The target is a bacterial SCP2 domain-containing protein, and the binder is a nanobody of 124 residues, numbered sequentially rather than by an antibody scheme. All structures and binding effects here come from computation, not experiment.

Target sequence: MSDFLSDQWFEAMHTKRRAFSPAPLPQGARPCRVVIDVPDAPGELPHALTLSISDEGLIVTSGDTLGADTTLRLSYIDAAALASGELDSASALREGRIKVRGDVNILVPLATWLLAALADESTASD

Starting nanobody: QVQLVESGGGLVQAGGSLRLSCAASERNANFKVMGWFRQAPGKEREFVAAINPSSGNADYADSVKGRFTISRDNNKNTISLQMNSLKPEDTAVYYCAATRTLPFYLVEEEFSHWGQGTQVTVSS

The starting design sits against a target loop running from G63 to G67 and the strands beside it. The binder's V33 (in CDR1), N57 and D59 (in CDR2) and L106 (in CDR3) gather around the target's L66. The binder's N52, S55 and N57 hydrogen-bond to the target's D64, while its F104 lies across the strands. Each round makes one mutation in the template, the best design so far.

Q: The binder's D59 rests on the target's L66, hydrogen-bonds to the backbone of G67 and forms a salt bridge with R101. Does the D59Q variant hold on to the target more tightly?

A: Seemingly not; its predicted grip loosens. No reliable pose emerges, so the new contacts are unknown. Glutamine is longer and uncharged, and may fit this spot less well.

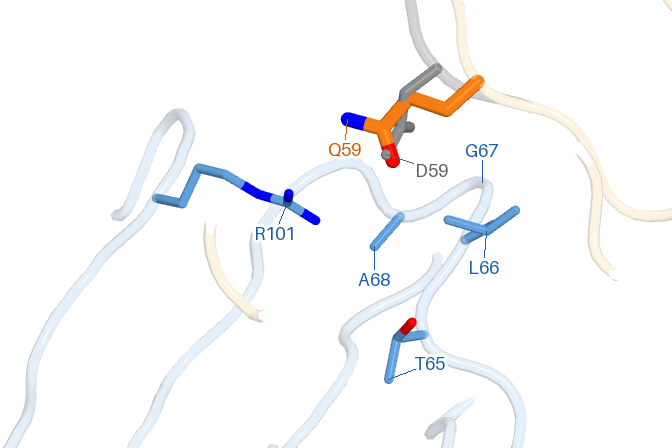
D59Q near the target's L66, G67 and R101, with the old side chain gray, the new one orange and target residues blue. Only one of the repeated predictions is pictured each time, with dashes for its possible hydrogen bonds; the discussion ignores those that don't recur across predictions.

Q: D59G removes the side chain that meets the target's L66, G67 and R101. If this variant were built, would it beat the template?

A: Probably not; it is predicted to fall far short. Its pose is also uncertain. Glycine offers no side chain for packing or hydrogen bonding, and may loosen the backbone too.

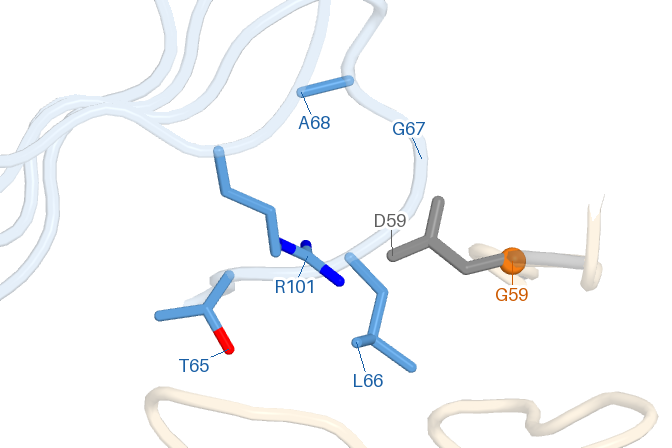
D59G laid onto the earlier design's pose, near the target's L66, G67 and R101.

Q: In CDR3, the binder's L102 lies against the target's G63. What does L102D do to affinity?

A: It raises the predicted affinity, and this variant becomes the template. D102 touches G63 and T65 and hydrogen-bonds to the backbone of D64. An exposed loop backbone probably suits a small polar partner better than a leucine. The gain comes even though the binder's N52 stops packing on D64 and its D59 loses the salt bridge to R101.

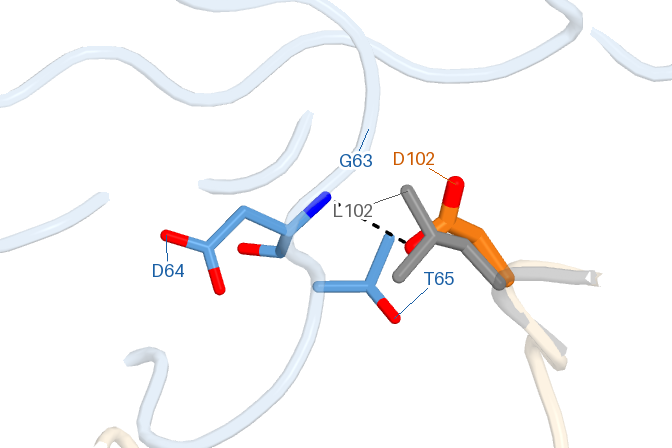
L102D beside the target's G63, D64 and T65, with the old binder laid onto the new pose.

Q: The binder's V33 sits against the target's L66. Is V33H a neutral change as far as binding goes?

A: Yes, it is predicted to be neutral, so V33 stays. Histidine keeps the L66 contact, and the binder's N57 now touches the target's R33. The ring can apparently cover the leucine about as well as valine does.

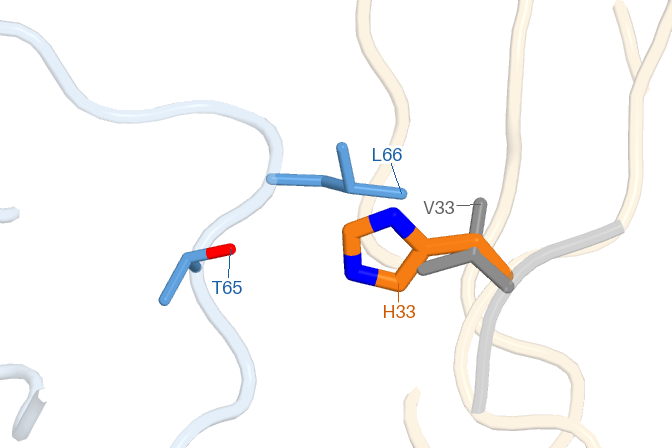
V33H beside the target's T65 and L66.

Q: The template's D59 still touches the target's L66 and bonds to the G67 backbone. Would D59Y be expected to raise or lower binding?

A: Lower it, most likely, and by a lot. The variant has no dependable pose. Since the salt bridge was already gone, aspartate's value here probably lies in its compact shape and backbone hydrogen bond.

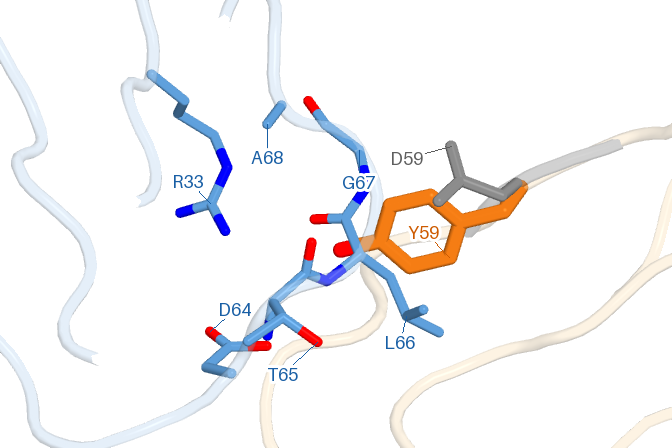
D59Y laid onto the earlier design's pose, near the target's loop from D64 to A68.

Q: The binder's Y105, in CDR3, only grazes the target's K99 and R101. Which word fits the Y105D variant's binding: stronger or weaker?

A: Stronger, by prediction, and Y105D joins L102D in the template. D105 forms a salt bridge with R101. The likely benefit is that a loosely engaged ring gives way to a negative charge facing a basic patch.

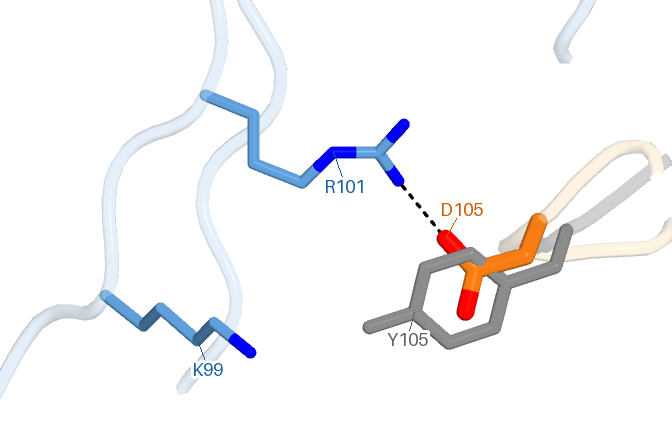
Y105D near the target's K99 and R101.

Q: Nearby, the binder's P103 brushes the target's T65. Does the P103E variant grip the target more tightly?

A: Seemingly not; the modelled grip weakens. Glutamate makes just as little contact with T65, and although the binder's D105 gains a salt bridge to the target's R73, the contacts do not explain the loss. Proline may help hold CDR3 in shape.

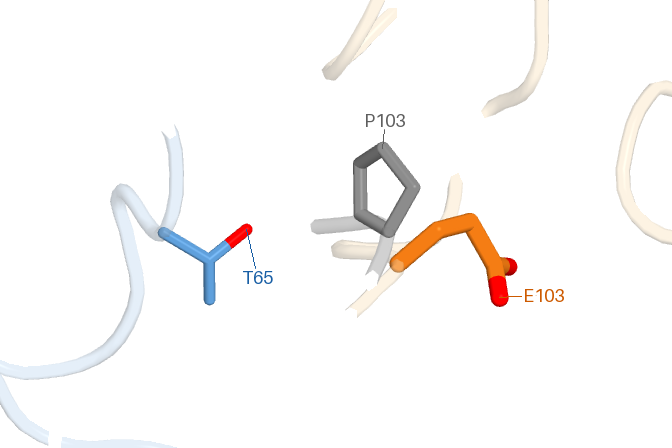
P103E beside the target's T65.

Q: The binder's L106 packs against the target's L66. Assuming L106E were made, would it outdo the template?

A: Probably not; it is expected to bind less well. E106 hardly reaches L66 or G67. The binder's D59 shifts onto G67, losing its L66 contact and its backbone hydrogen bond, while A50 moves against L66. A charge is probably a poor replacement for a hydrophobic contact here.

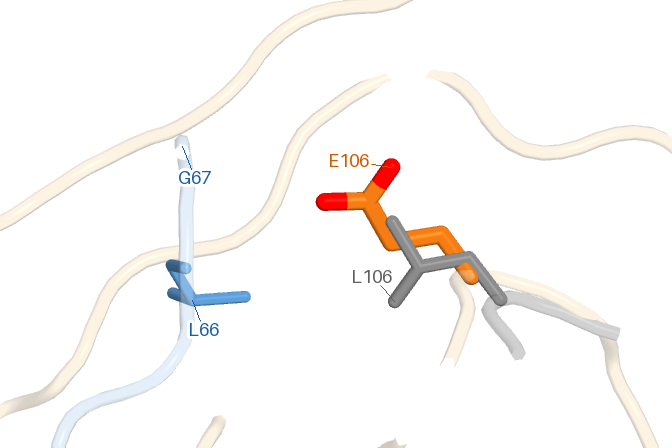
L106E near the target's L66 and G67.

Q: In CDR2, the binder's S55 hydrogen-bonds to the target's D64. How does S55A affect affinity?

A: It lowers the predicted affinity sharply. Alanine has no hydroxyl to donate a hydrogen bond and scarcely touches D64, and a new contact between the binder's A50 and the target's L66 does not make up for it. D64 appears to need polar partners.

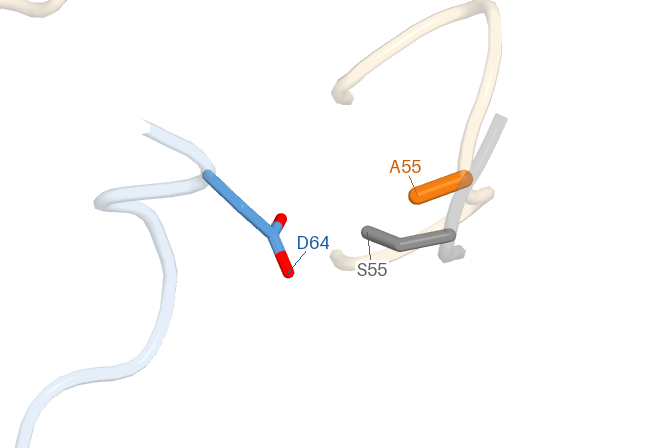
S55A beside the target's D64.

Q: The binder's F104 spreads over the target's D37, T71, R73 and R101. Is F104V neutral for binding?

A: No, it is computed to be beneficial, and the template now carries L102D, F104V and Y105D. V104 nestles against D37 and T65. The binder's D105 adds a salt bridge to R73, while D102 gives up its T65 contact. Removing the bulky ring may let CDR3 settle closer to the arginines. The same bridge appeared with P103E, however, so it does not guarantee a gain.

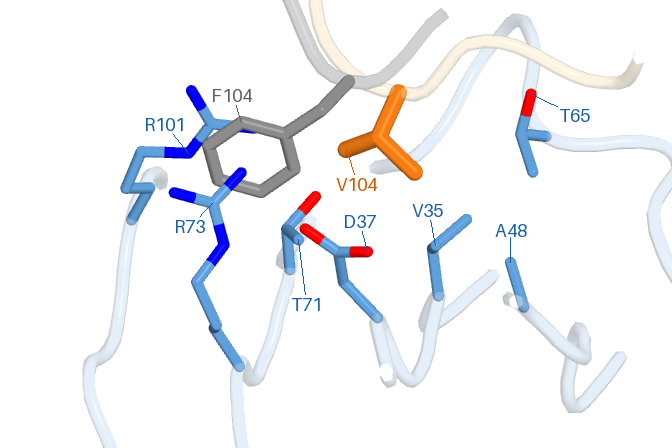
F104V among the target's D37, T65, T71, R73 and R101.

Q: The binder's A58, whose backbone bonded to the target's G67 at the start, now only skims L66 and G67. Should A58L raise or lower binding?

A: Neither; it would likely leave binding unchanged, and A58 stays. Leucine is just as loosely engaged, and the binder's D59 slips off L66. The larger side chain seems to find nothing to fill.

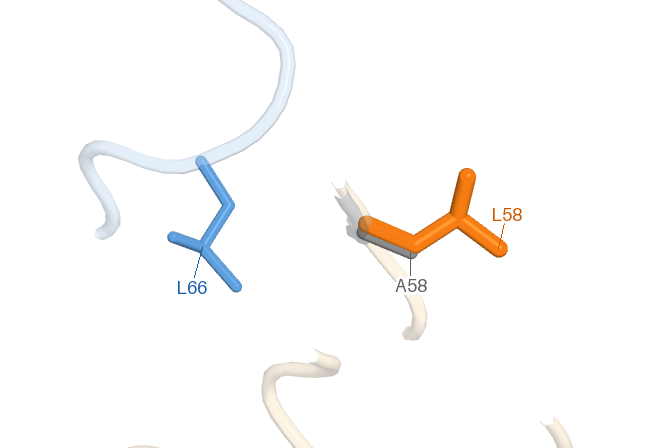
A58L near the target's L66.

Q: The binder's N57 hydrogen-bonds to the target's D64 and leans on L66. Is the N57S variant's binding stronger or weaker?

A: Neither; the two are predicted to be about equal, so N57 remains. Serine keeps both contacts and adds a hydrogen bond to the target's R33. It probably does much the same job as asparagine.

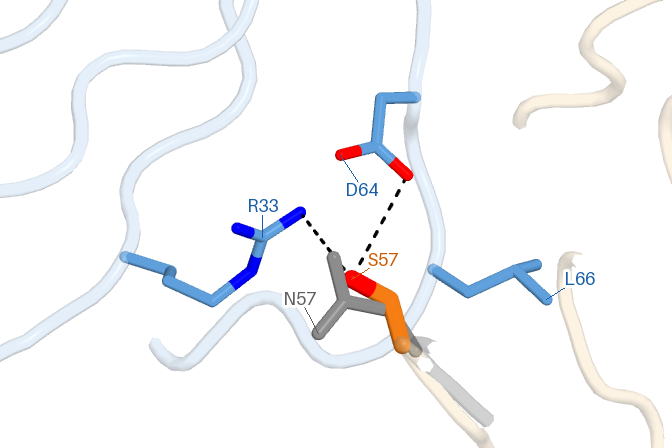
N57S among the target's R33, D64 and L66.

Q: The binder's T99, in CDR3, has no lasting contact with the target. Does the T99V variant hold on more firmly?

A: Seemingly not; its predicted grip stays similar, and the template is unchanged. Valine makes no steady contact either, and its similar shape probably leaves the loop undisturbed.

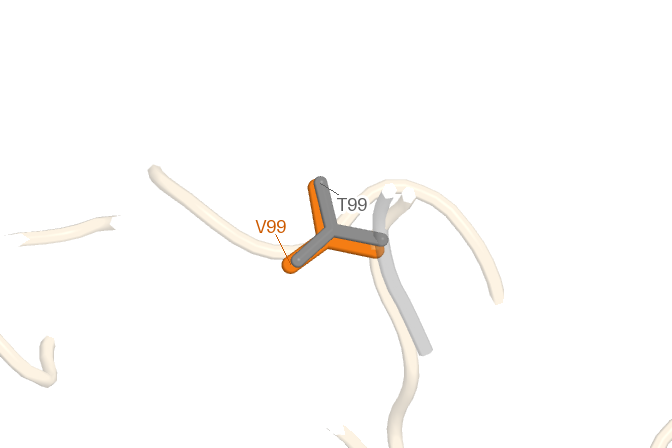
T99V, with no target residue close enough to be drawn.

Q: L106I changes the branching of the binder's leucine that lies on the target's L66. If built, would this variant beat the template?

A: Probably not; they are expected to be even, and L106 stays. Isoleucine keeps the L66 contact. Together with L106E, this suggests that hydrophobic character matters more here than exact shape.

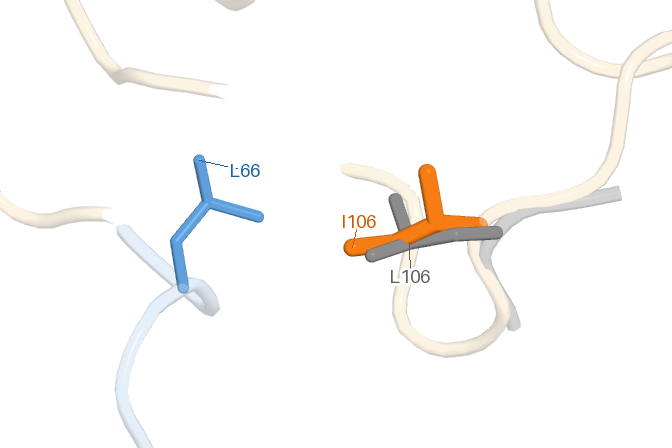
L106I beside the target's L66.

Q: D59R reverses the charge of the binder residue that meets the target's L66 and the G67 backbone. What happens to affinity?

A: It drops in the prediction. Arginine still touches L66, but hydrogen-bonds to the backbone of T65 instead of G67. Like glutamine, glycine and tyrosine, it apparently cannot reproduce the fit of the short aspartate.

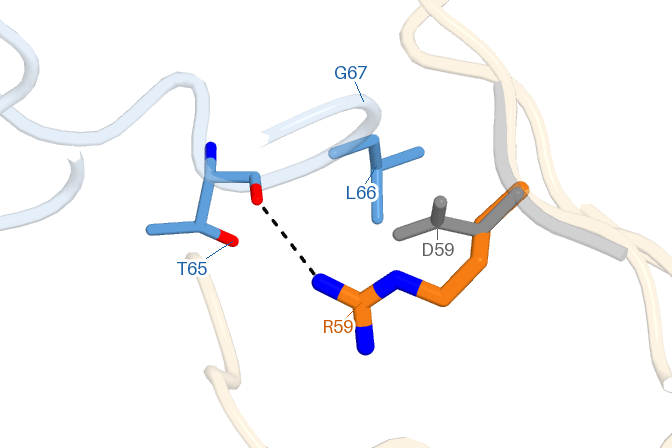
D59R beside the target's T65, L66 and G67.

Q: A58V puts a branched side chain where the binder's alanine grazes the target's L66 and G67. Is it a neutral change?

A: Yes, in the model, so it is not kept. Valine also stays at the fringe, though the binder's A50 gains a contact with L66. As with leucine, extra bulk here seems to go unused.

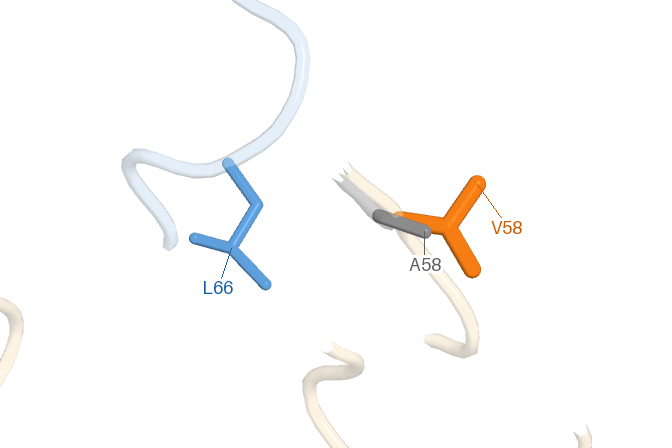
A58V near the target's L66.

Q: N57R lengthens and charges the binder residue that bonds to the target's D64 and touches L66. Would it be expected to raise or lower binding?

A: Neither, most likely, and the template stands. R57 forms a salt bridge with D64 and packs against L66 and the target's R33. That brings like charges close together, and the binder's S55 loses its bond to D64. The gains and costs plausibly cancel.

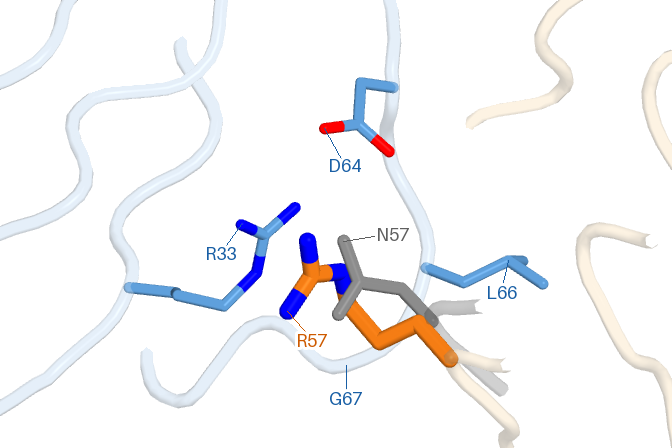
N57R among the target's R33, D64, L66 and G67.

Q: S55K replaces the binder's hydroxyl that bonds to the target's D64 with a long, positive side chain. Is binding stronger or weaker?

A: Neither; it is computed to be about equal, and S55 is retained. Lysine lies against D64 and forms a salt bridge with it. Unlike alanine, it still gives D64 a polar partner, which probably explains why it is tolerated.

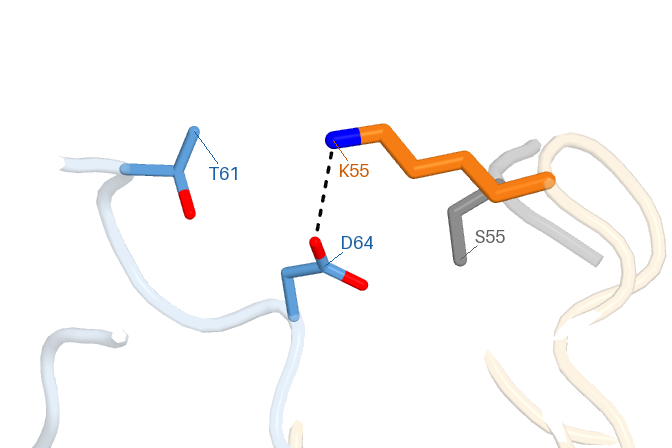
S55K near the target's T61 and D64.

The best design overall carries L102D, F104V and Y105D, all in CDR3. It is predicted to bind far better than the starting design, and confidence in its modelled interface is moderate.

Final nanobody: QVQLVESGGGLVQAGGSLRLSCAASERNANFKVMGWFRQAPGKEREFVAAINPSSGNADYADSVKGRFTISRDNNKNTISLQMNSLKPEDTAVYYCAATRTDPVDLVEEEFSHWGQGTQVTVSS

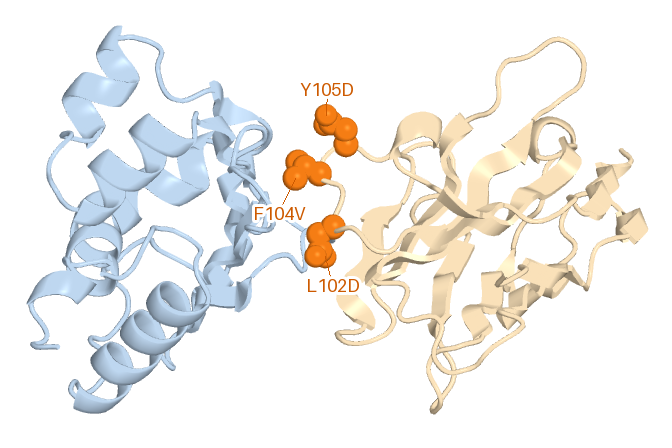
The final complex, with the target pale blue, the binder pale orange and the side chains that differ from the start as orange spheres.

The predictions favor a binder that surrounds the target's G63 to G67 loop and offers a negative charge to the arginines beside it. The target's L66 takes hydrophobic cover from leucine or isoleucine at binder position 106, helped by valine or histidine at 33. The target's D64 takes hydrogen-bond donors or positive charges: asparagine at binder position 52, serine or lysine at 55, and asparagine, serine or arginine at 57. Aspartates at 59 and 102 grip the loop's backbone, and one at 105 pairs with the target's R73 and R101. Between the CDR3 aspartates, the predictions prefer proline at 103, whose backbone bonds to the target's T65 in the final design, and a compact valine over phenylalanine at 104.

The mutations tried at binder positions 58 and 99 make little predicted difference. The ones to avoid, by these predictions, are any of the tested replacements for D59, alanine at 55, and glutamate at 103 or 106.